# Mutating a nanobody against a molybdopterin synthase sulfur carrier subunit

Target, the molybdopterin synthase sulfur carrier subunit from Actinomycetota: MAKALVRLPVGIAGPEGPARLECEGRTVGDALAACVAGQPRLRTRIFREDGSVWVGIFVNGHNIRQGGGLDTPLRDGDEIRLLPPIAGG

Starting nanobody (VHH): QVQLVETGGGLVQTGGSLRLSCKASGRTDSLRVAGWFRQAPGKERDFVAKILLRIGIETYADSVKGRFTISRDNASNMVYLLMNNLKPEDTAVYYCAASGSYKDGLYEESDYDYWGQGTQVTVSS

Structure prediction before any mutation:
């Protein structure tokens, strides 16, 4: 398990939600699952109904879509940055 | 290594309900996604539902939406399929499946790493 810092923009966390969370996981997906367990309102803001993500996800500056996706392994101190969904249209 | 065992199949009348259970054992902490597939006679094994075990997001085939519910109990390593308003076309062998990966899709038999032996569900008129 790695402790990762998850950065949440206002468009994801909401105006009164946390801008940052420490979440543990072996992978990005596991850490986000831990974040959602502690903040259940984030589930639908991060994940679609089919289990895919709405959001852009970067680990230490690298887009996870160009690597292992949610299976991307984490190390202690890694930063997971979430970007809000691109507006439709 | 993960083993999956289904229970709860049987004979039920049209309009009835049945709950399938899938017990996972072995290295279950490696699992990320579980699902149910079904195979009617002479047909391929078709997707029914999946659930992201750690996140709780449920996805259903169109033919079962509103009638079937997938759920899990992570403490007991159980996955369930509650089937309501059953129809004769739901008659099939139902298989529990699991994957250790969050990979995209997971709607096809080839996307899953572990499988149970199946349990027969028969819906009579």
């Amino acid at each position: 398990m790695a402790k990762a810092l998850v950065r949440l923009p206002v468009g994801i966390a909401g105006p009164e939600g946390p801008a940052r969370l420490e979440c543990e996981g072996r992978t990005v997906g596991d850490a986000l699952a831990a974040c959602v367990a502690g903040q259940p309102r984030l589930r639908t803001r991060i994940f679609r109904e089919d289990g895919s993500v709405w959001v852009g996800i970067f680990v230490n500056g690298h887009n996870i879509r160009q690597g292992g996706g949610l299976d991307t392994p984490l190390r202690d101190g890694d930063e997971i940055r979430l970007l809000p969904p691109i507006a439709g249209g | 290594q993960v083993q999956l065992v289904e229970t709860g199949g049987g004979l039920v009348q049209t309009g009835g309900s049945l709950r399938l259970s899938c017990k996972a054992s072995g290295r279950t902490d490696s699992l990320r996604v579980a699902g149910w597939f079904r195979q009617a006679p002479g047909k391929e094994r078709d997707f029914v539902a999946k659930i992201l075990l750690r996140i709780g997001i449920e996805t259903y085939a169109d033919s079962v939406k509103g009638r079937f519910t997938i759920s899990r109990d992570n403490a007991s390593n159980m996955v369930y399929l509650l089937m309501n308003n059953l129809k004769p076309e739901d008659t099939a062998v139902y298989y529990c499946a699991a994957s250790g990966s969050y990979k995209d899709g997971l709607y096809e038999e080839s996307d899953y790493d572990y499988w149970g032996q199946g349990t027969q569900v028969t819906v009579s008129s």

The site on the target comprised helix residues G29, D30, A33 and R43, and loop residues R26, T27, F47 to G51, L70 and D71. Numbering is sequential along each chain and follows no antibody scheme. All complexes here were modeled, so structures and binding outcomes are predictions, not measurements. A script chose the mutations, applying each set to the best design so far, the current lead.

## Trial 1: L52F

The predicted effect of L52F was stronger binding. In CDR2, the leucine had rested against target G51, whereas phenylalanine reached D50 as well. Glycine leaves the backbone exposed, and a flat ring probably covered that stretch of loop better. This variant became the current lead.

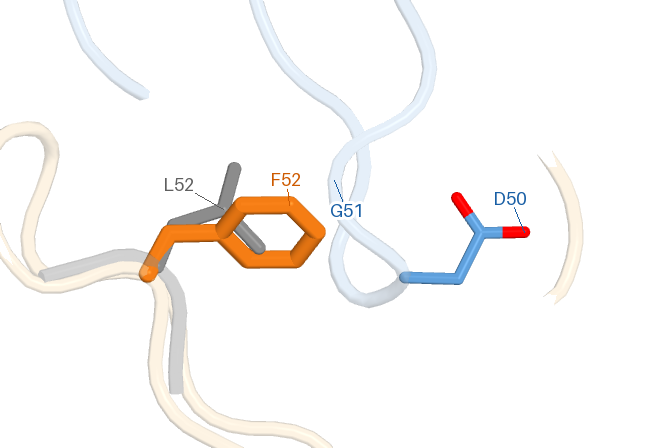
L52F beside target D50 and G51, with the old side chain gray, the new one orange and target residues blue. Throughout, dashed lines are the polar contacts of just the one model drawn; the text counts only contacts that most of the models share.

## Trial 2: F52Y, E58G, S101A, Y102K

For F52Y, E58G, S101A and Y102K together, the predicted verdict was much worse. The variant could not be placed reliably on the target. In the lead, CDR3 residue Y102 lay against target G29, L70 and D71, hydrogen bonded to D30, and bonded through its backbone to D71. Lysine lacks both the ring and the hydroxyl, a plausible cause, though the other mutations may have contributed.

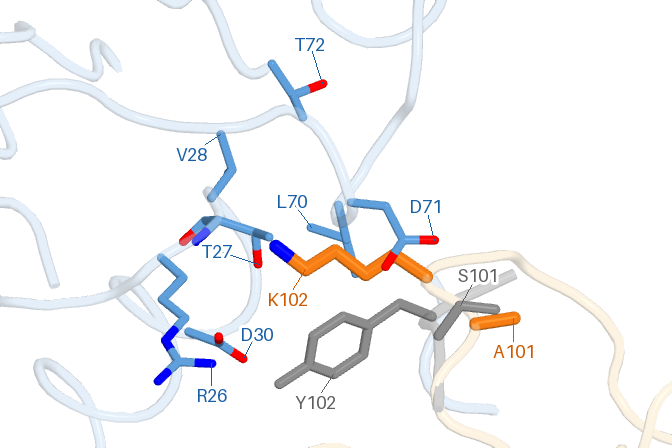
Y102K and S101A overlaid on the earlier pose, near target D30, L70 and D71.

## Trial 3: R54V

Modeling placed R54V far below the current lead. The CDR2 arginine had formed a salt bridge with target D30. Valine, short and uncharged, met target A33 and A34 instead, while binder I57 lost target R43 and binder T59 lost its close contact with target D50. This lone mutation suggested that nonpolar contact could not replace the charge pair.

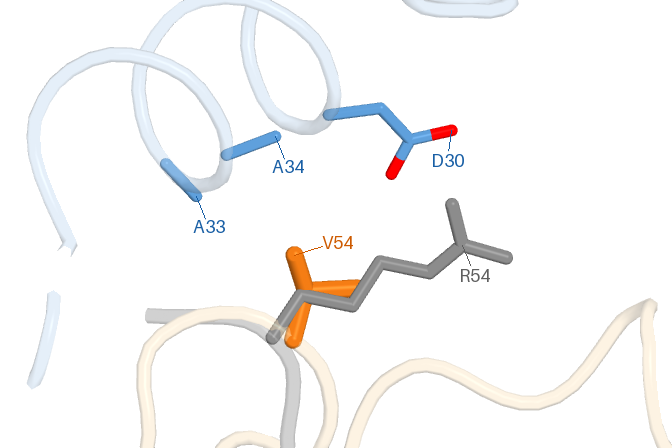
R54V with target D30, A33 and A34.

## Trial 4: R54K, S101H, E108R

Engineered into the current lead, R54K, S101H and E108R tightened predicted binding. Lysine preserved the salt bridge to target D30. In CDR3, H101 settled against target D71, which serine had only grazed, and position 108 made no lasting contact before or after. Binder R32 sat less snugly against target D30 but kept its salt bridge. Added positive charge may have suited this acidic site, but no mutation was isolated. All three were carried forward.

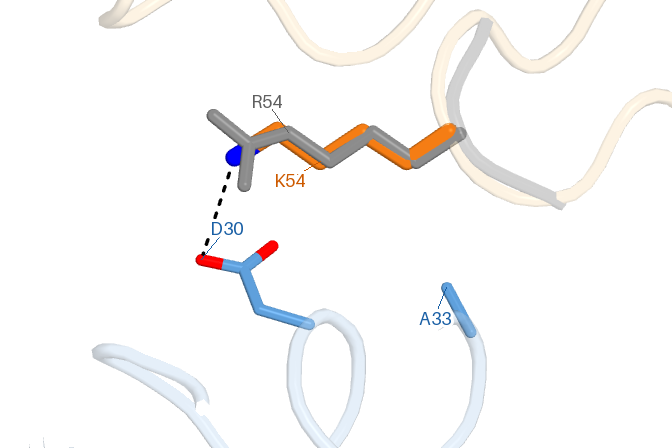
R54K with target D30 and A33.

## Trial 5: K50Y, I55M, Y107W

With K50Y, I55M and Y107W, the nanobody was expected to bind much less strongly. In CDR2, Y50 kept lysine's hydrogen bond to the target D50 backbone and added close contact. M55 still met target A33 and F47, but engaged R43 through a backbone hydrogen bond in place of packing. Position 107 stayed peripheral.

Binder H101 gained a hydrogen bond to target D71, but F52 lost target D50, and binder R32 approached the like-charged target R26. Those shifts, or removing a positive charge beside D50, may have outweighed the gains.

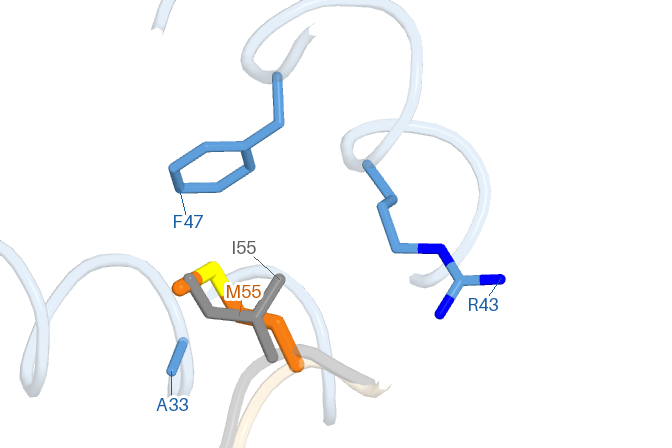
I55M with target A33, R43 and F47.

## Trial 6: G100D, Y102H, Y107V

G100D, Y102H and Y107V rendered the nanobody a far weaker predicted binder, with no dependable binding position. Binder G100 and Y107 had only skimmed target D71 and D50, respectively. Suspicion therefore fell on position 102, where histidine offers a ring but lacks the reach of tyrosine's hydroxyl toward target D30.

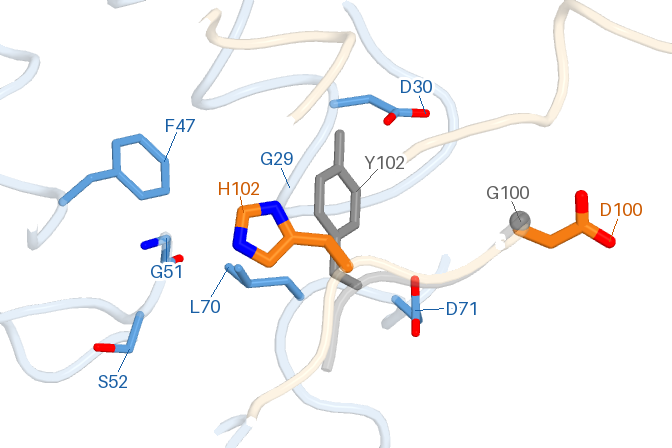
Y102H and G100D overlaid on the earlier pose, near target D30, L70 and D71.

## Trial 7: R32F, T59D, D104T

The expected effect of R32F, T59D and D104T was much weaker binding. No trustworthy complex emerged, even with Y102 intact. Phenylalanine could not maintain the CDR1 salt bridge from R32 to target D30. T59, in CDR2, had hydrogen bonded to the target E49 backbone, and aspartate there risked repulsion from E49 and D50. Binder D104 had merely brushed target S52, so seemed less likely to be responsible.

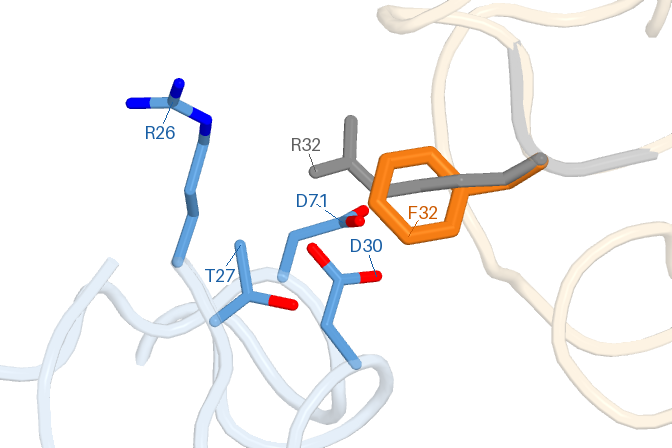
R32F overlaid on the earlier pose, near target R26, D30 and D71.

## Trial 8: F52T, T59K, Y102D, Y107R

In short, F52T, T59K, Y102D and Y107R were computed to be far worse. The model could not settle on a placement. The mutations removed the rings covering target G51 and L70, along with the threonine bonded to target E49. Aspartate at 102 also brought negative charge toward target D30 and D71, probably an unfavorable pairing.

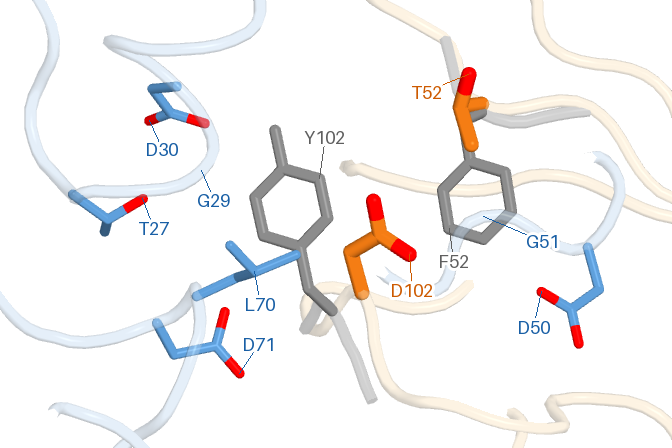
Y102D and F52T overlaid on the earlier pose, near target D30, D50, G51 and D71.

## Trial 9: R32F, F52L, I57W, Y102D

The computed comparison put R32F, F52L, I57W and Y102D far beneath the current lead. The variant's position was uncertain. It reversed the first trial's mutation and removed both side chains, R32 and Y102, that had reached target D30 from CDR1 and CDR3. In CDR2, I57 had nestled among target R43, F47, E49 and G51, where tryptophan may have been too bulky.

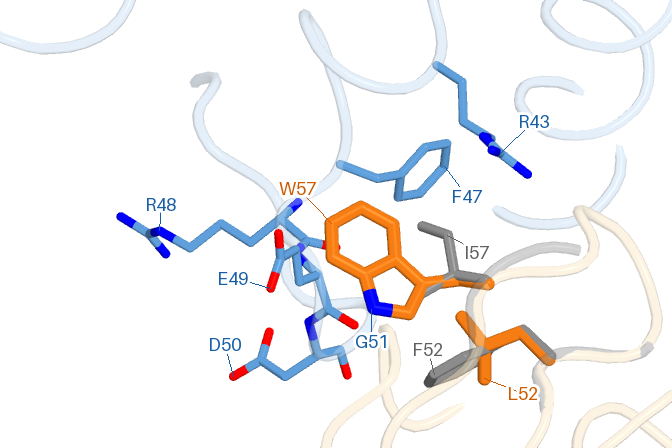
I57W and F52L overlaid on the earlier pose, near target R43, F47, E49 and G51.

## Trial 10: I55L, I57V, G100N, Y107L

Introduced together, I55L, I57V, G100N and Y107L greatly loosened predicted binding. L55 retained target A33 and F47 but lost R43, while the shorter V57 retained R43 and G51 but lost F47 and E49. The faint contacts at binder positions 100 and 107 faded. Binder R32 moved closer against target D30, but F52 slipped off target D50. The thinner packing suggested that side-chain shape mattered here as well as hydrophobicity.

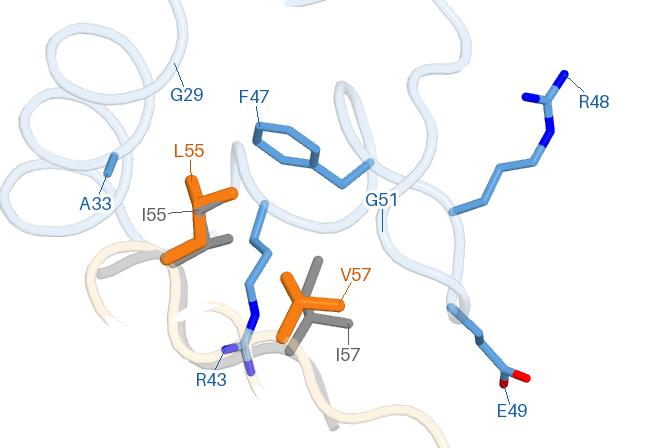
I57V and I55L with target A33, R43, F47, E49 and G51.

## Trial 11: I55Q, Y102N, D104N

Given I55Q, Y102N and D104N, the nanobody was predicted to bind far less strongly. No convincing arrangement was found. Glutamine put a polar amide where isoleucine had met nonpolar target A33 and F47. Asparagine at 102 can hydrogen bond, but was probably too small to span target D30 and L70.

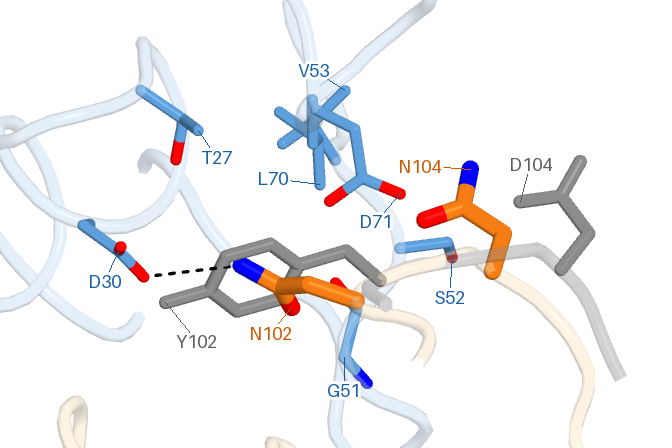
Y102N and D104N near target D30, S52, L70 and D71.

## Trial 12: F52D, G56S, Y102P, Y107R

F52D, G56S, Y102P and Y107R left the nanobody with much lower expected affinity. Its docking was unresolved. Aspartate replaced the ring beside acidic target D50, and proline removed both the tyrosine ring and the backbone NH at 102. Either could have been disruptive. Binder G56, in CDR2, had made only glancing contact with target R43.

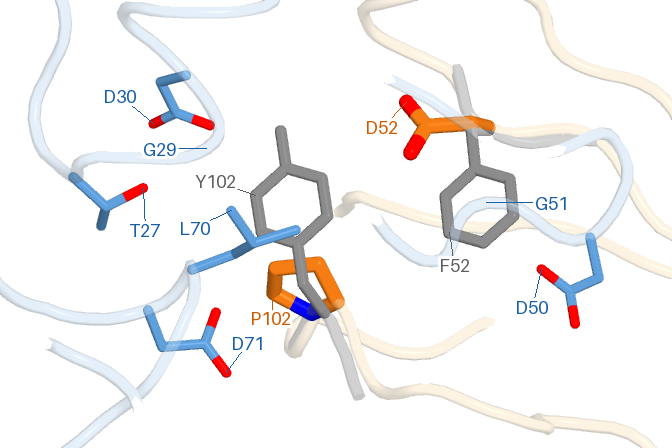
Y102P and F52D overlaid on the earlier pose, near target D30, D50, L70 and D71.

## Trial 13: V33I, G100E, L106G, D113N

The computed effect of V33I, G100E, L106G and D113N was stronger binding. Position 33 in CDR1 and positions 106 and 113 in CDR3 made no persistent target contact, and E100 grazed target D71 as glycine had. Binder K103, however, gained a backbone hydrogen bond to target D71. A shift in CDR3 shape was possible, but the mutated residues' own contacts did not explain the gain. All four entered the current lead.

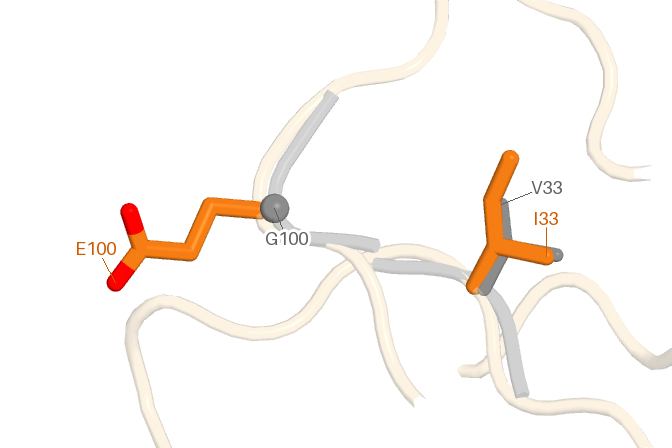
G100E and V33I, with no target residue near enough to be drawn.

## Trial 14: D29Y, F52Y, I57N, Y102K

Summed up, the prediction for D29Y, F52Y, I57N and Y102K was far worse. The modeled placement was unreliable. D29Y removed a CDR1 salt bridge to target R26, and I57N put a polar group beside target F47. Y102, which by now also bonded to the target D30 backbone, was replaced too, leaving several plausible causes.

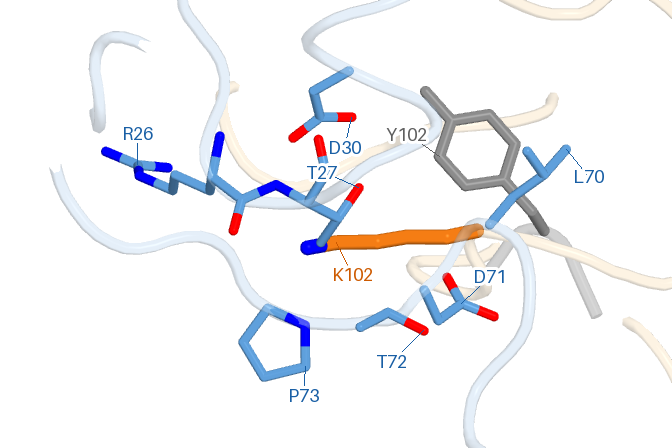
Y102K overlaid on the earlier pose, near target D30, L70 and D71.

## Trial 15: D29S, F52W, E100G

In predicted binding, D29S, F52W and E100G fell far below the current lead. Serine lost the salt bridge to target R26, and G100 lost the light touch on target D71. W52 kept target G51 but exchanged D50 for L70, so the larger ring apparently sat differently. The costs could not be separated.

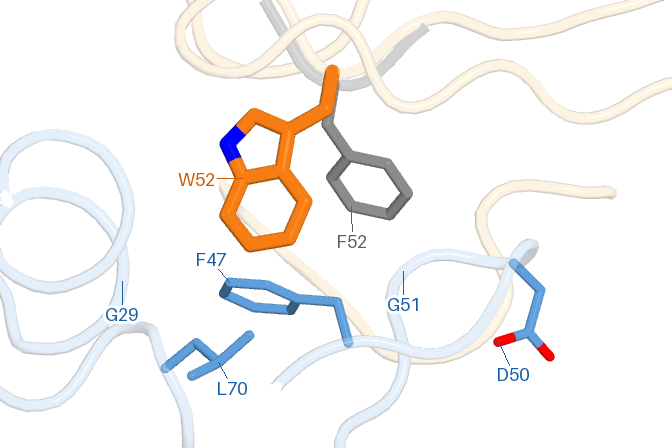
F52W with target D50, G51 and L70.

## Trial 16: I55M, T59R, Y102R, K103N

Built into the current lead, I55M, T59R, Y102R and K103N sharply weakened predicted binding. No credible complex resulted. The replaced residues had contacted target F47, E49, D30 and D71, among others. Although arginine complements acidic residues, the new charges apparently did not make up for what was lost.

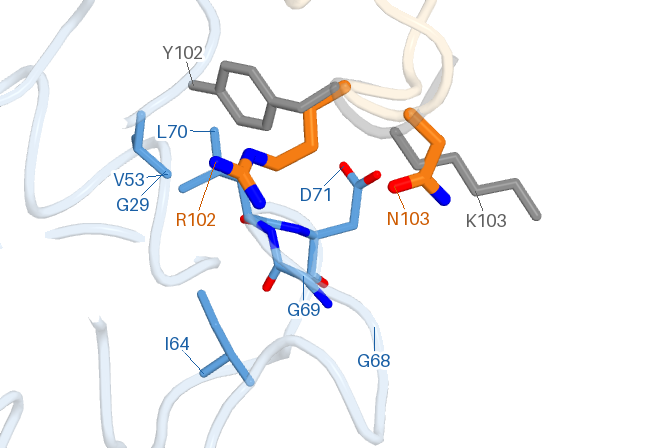
Y102R and K103N overlaid on the earlier pose, near target G29, L70 and D71.

## The resulting design

The best design overall came from trial 13 and carried V33I, L52F, R54K, G100E, S101H, L106G, E108R and D113N. It was predicted to bind far better than the starting nanobody, with a confidently modeled interface.

Final sequence: QVQLVETGGGLVQTGGSLRLSCKASGRTDSLRIAGWFRQAPGKERDFVAKIFLKIGIETYADSVKGRFTISRDNASNMVYLLMNNLKPEDTAVYYCAASEHYKDGGYRESDYNYWGQGTQVTVSS

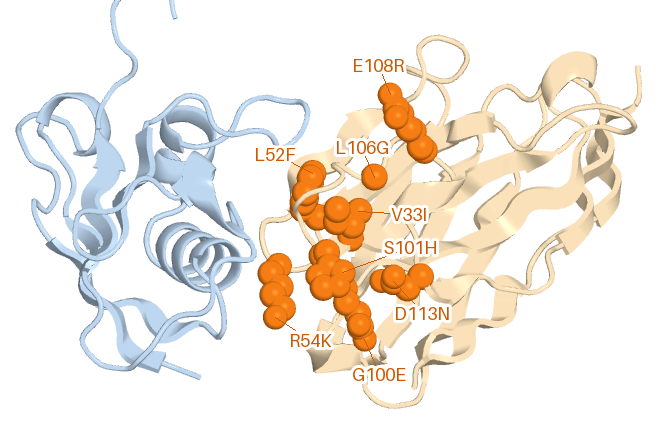
The whole final complex, with the target pale blue, the binder pale orange and side chains differing from the start as orange spheres.

## What this target wants

The predictions favored positive side chains at binder positions 32 and 54 to pair with target D30, and aspartate at 29 opposite target R26. In CDR2, they favored phenylalanine at 52 over target D50 and G51, and isoleucines at 55 and 57 around target R43 and F47. Binder K50 and T59 supplied hydrogen bonds to the target loop's backbone. In CDR3, the predictions favored tyrosine at 102, spanning target G29, D30, L70 and D71, with the backbone at 102 and 103 bonding to D71.

Only L52F and R54V were tested alone, so the other preferences are less certain. Still, every variant lacking Y102 lost a reliable placement. The predictions argued against replacing that tyrosine, removing the salt bridges, reshaping the isoleucines, or putting acidic side chains at 52, 59 or 102, which faced the target's own carboxylates.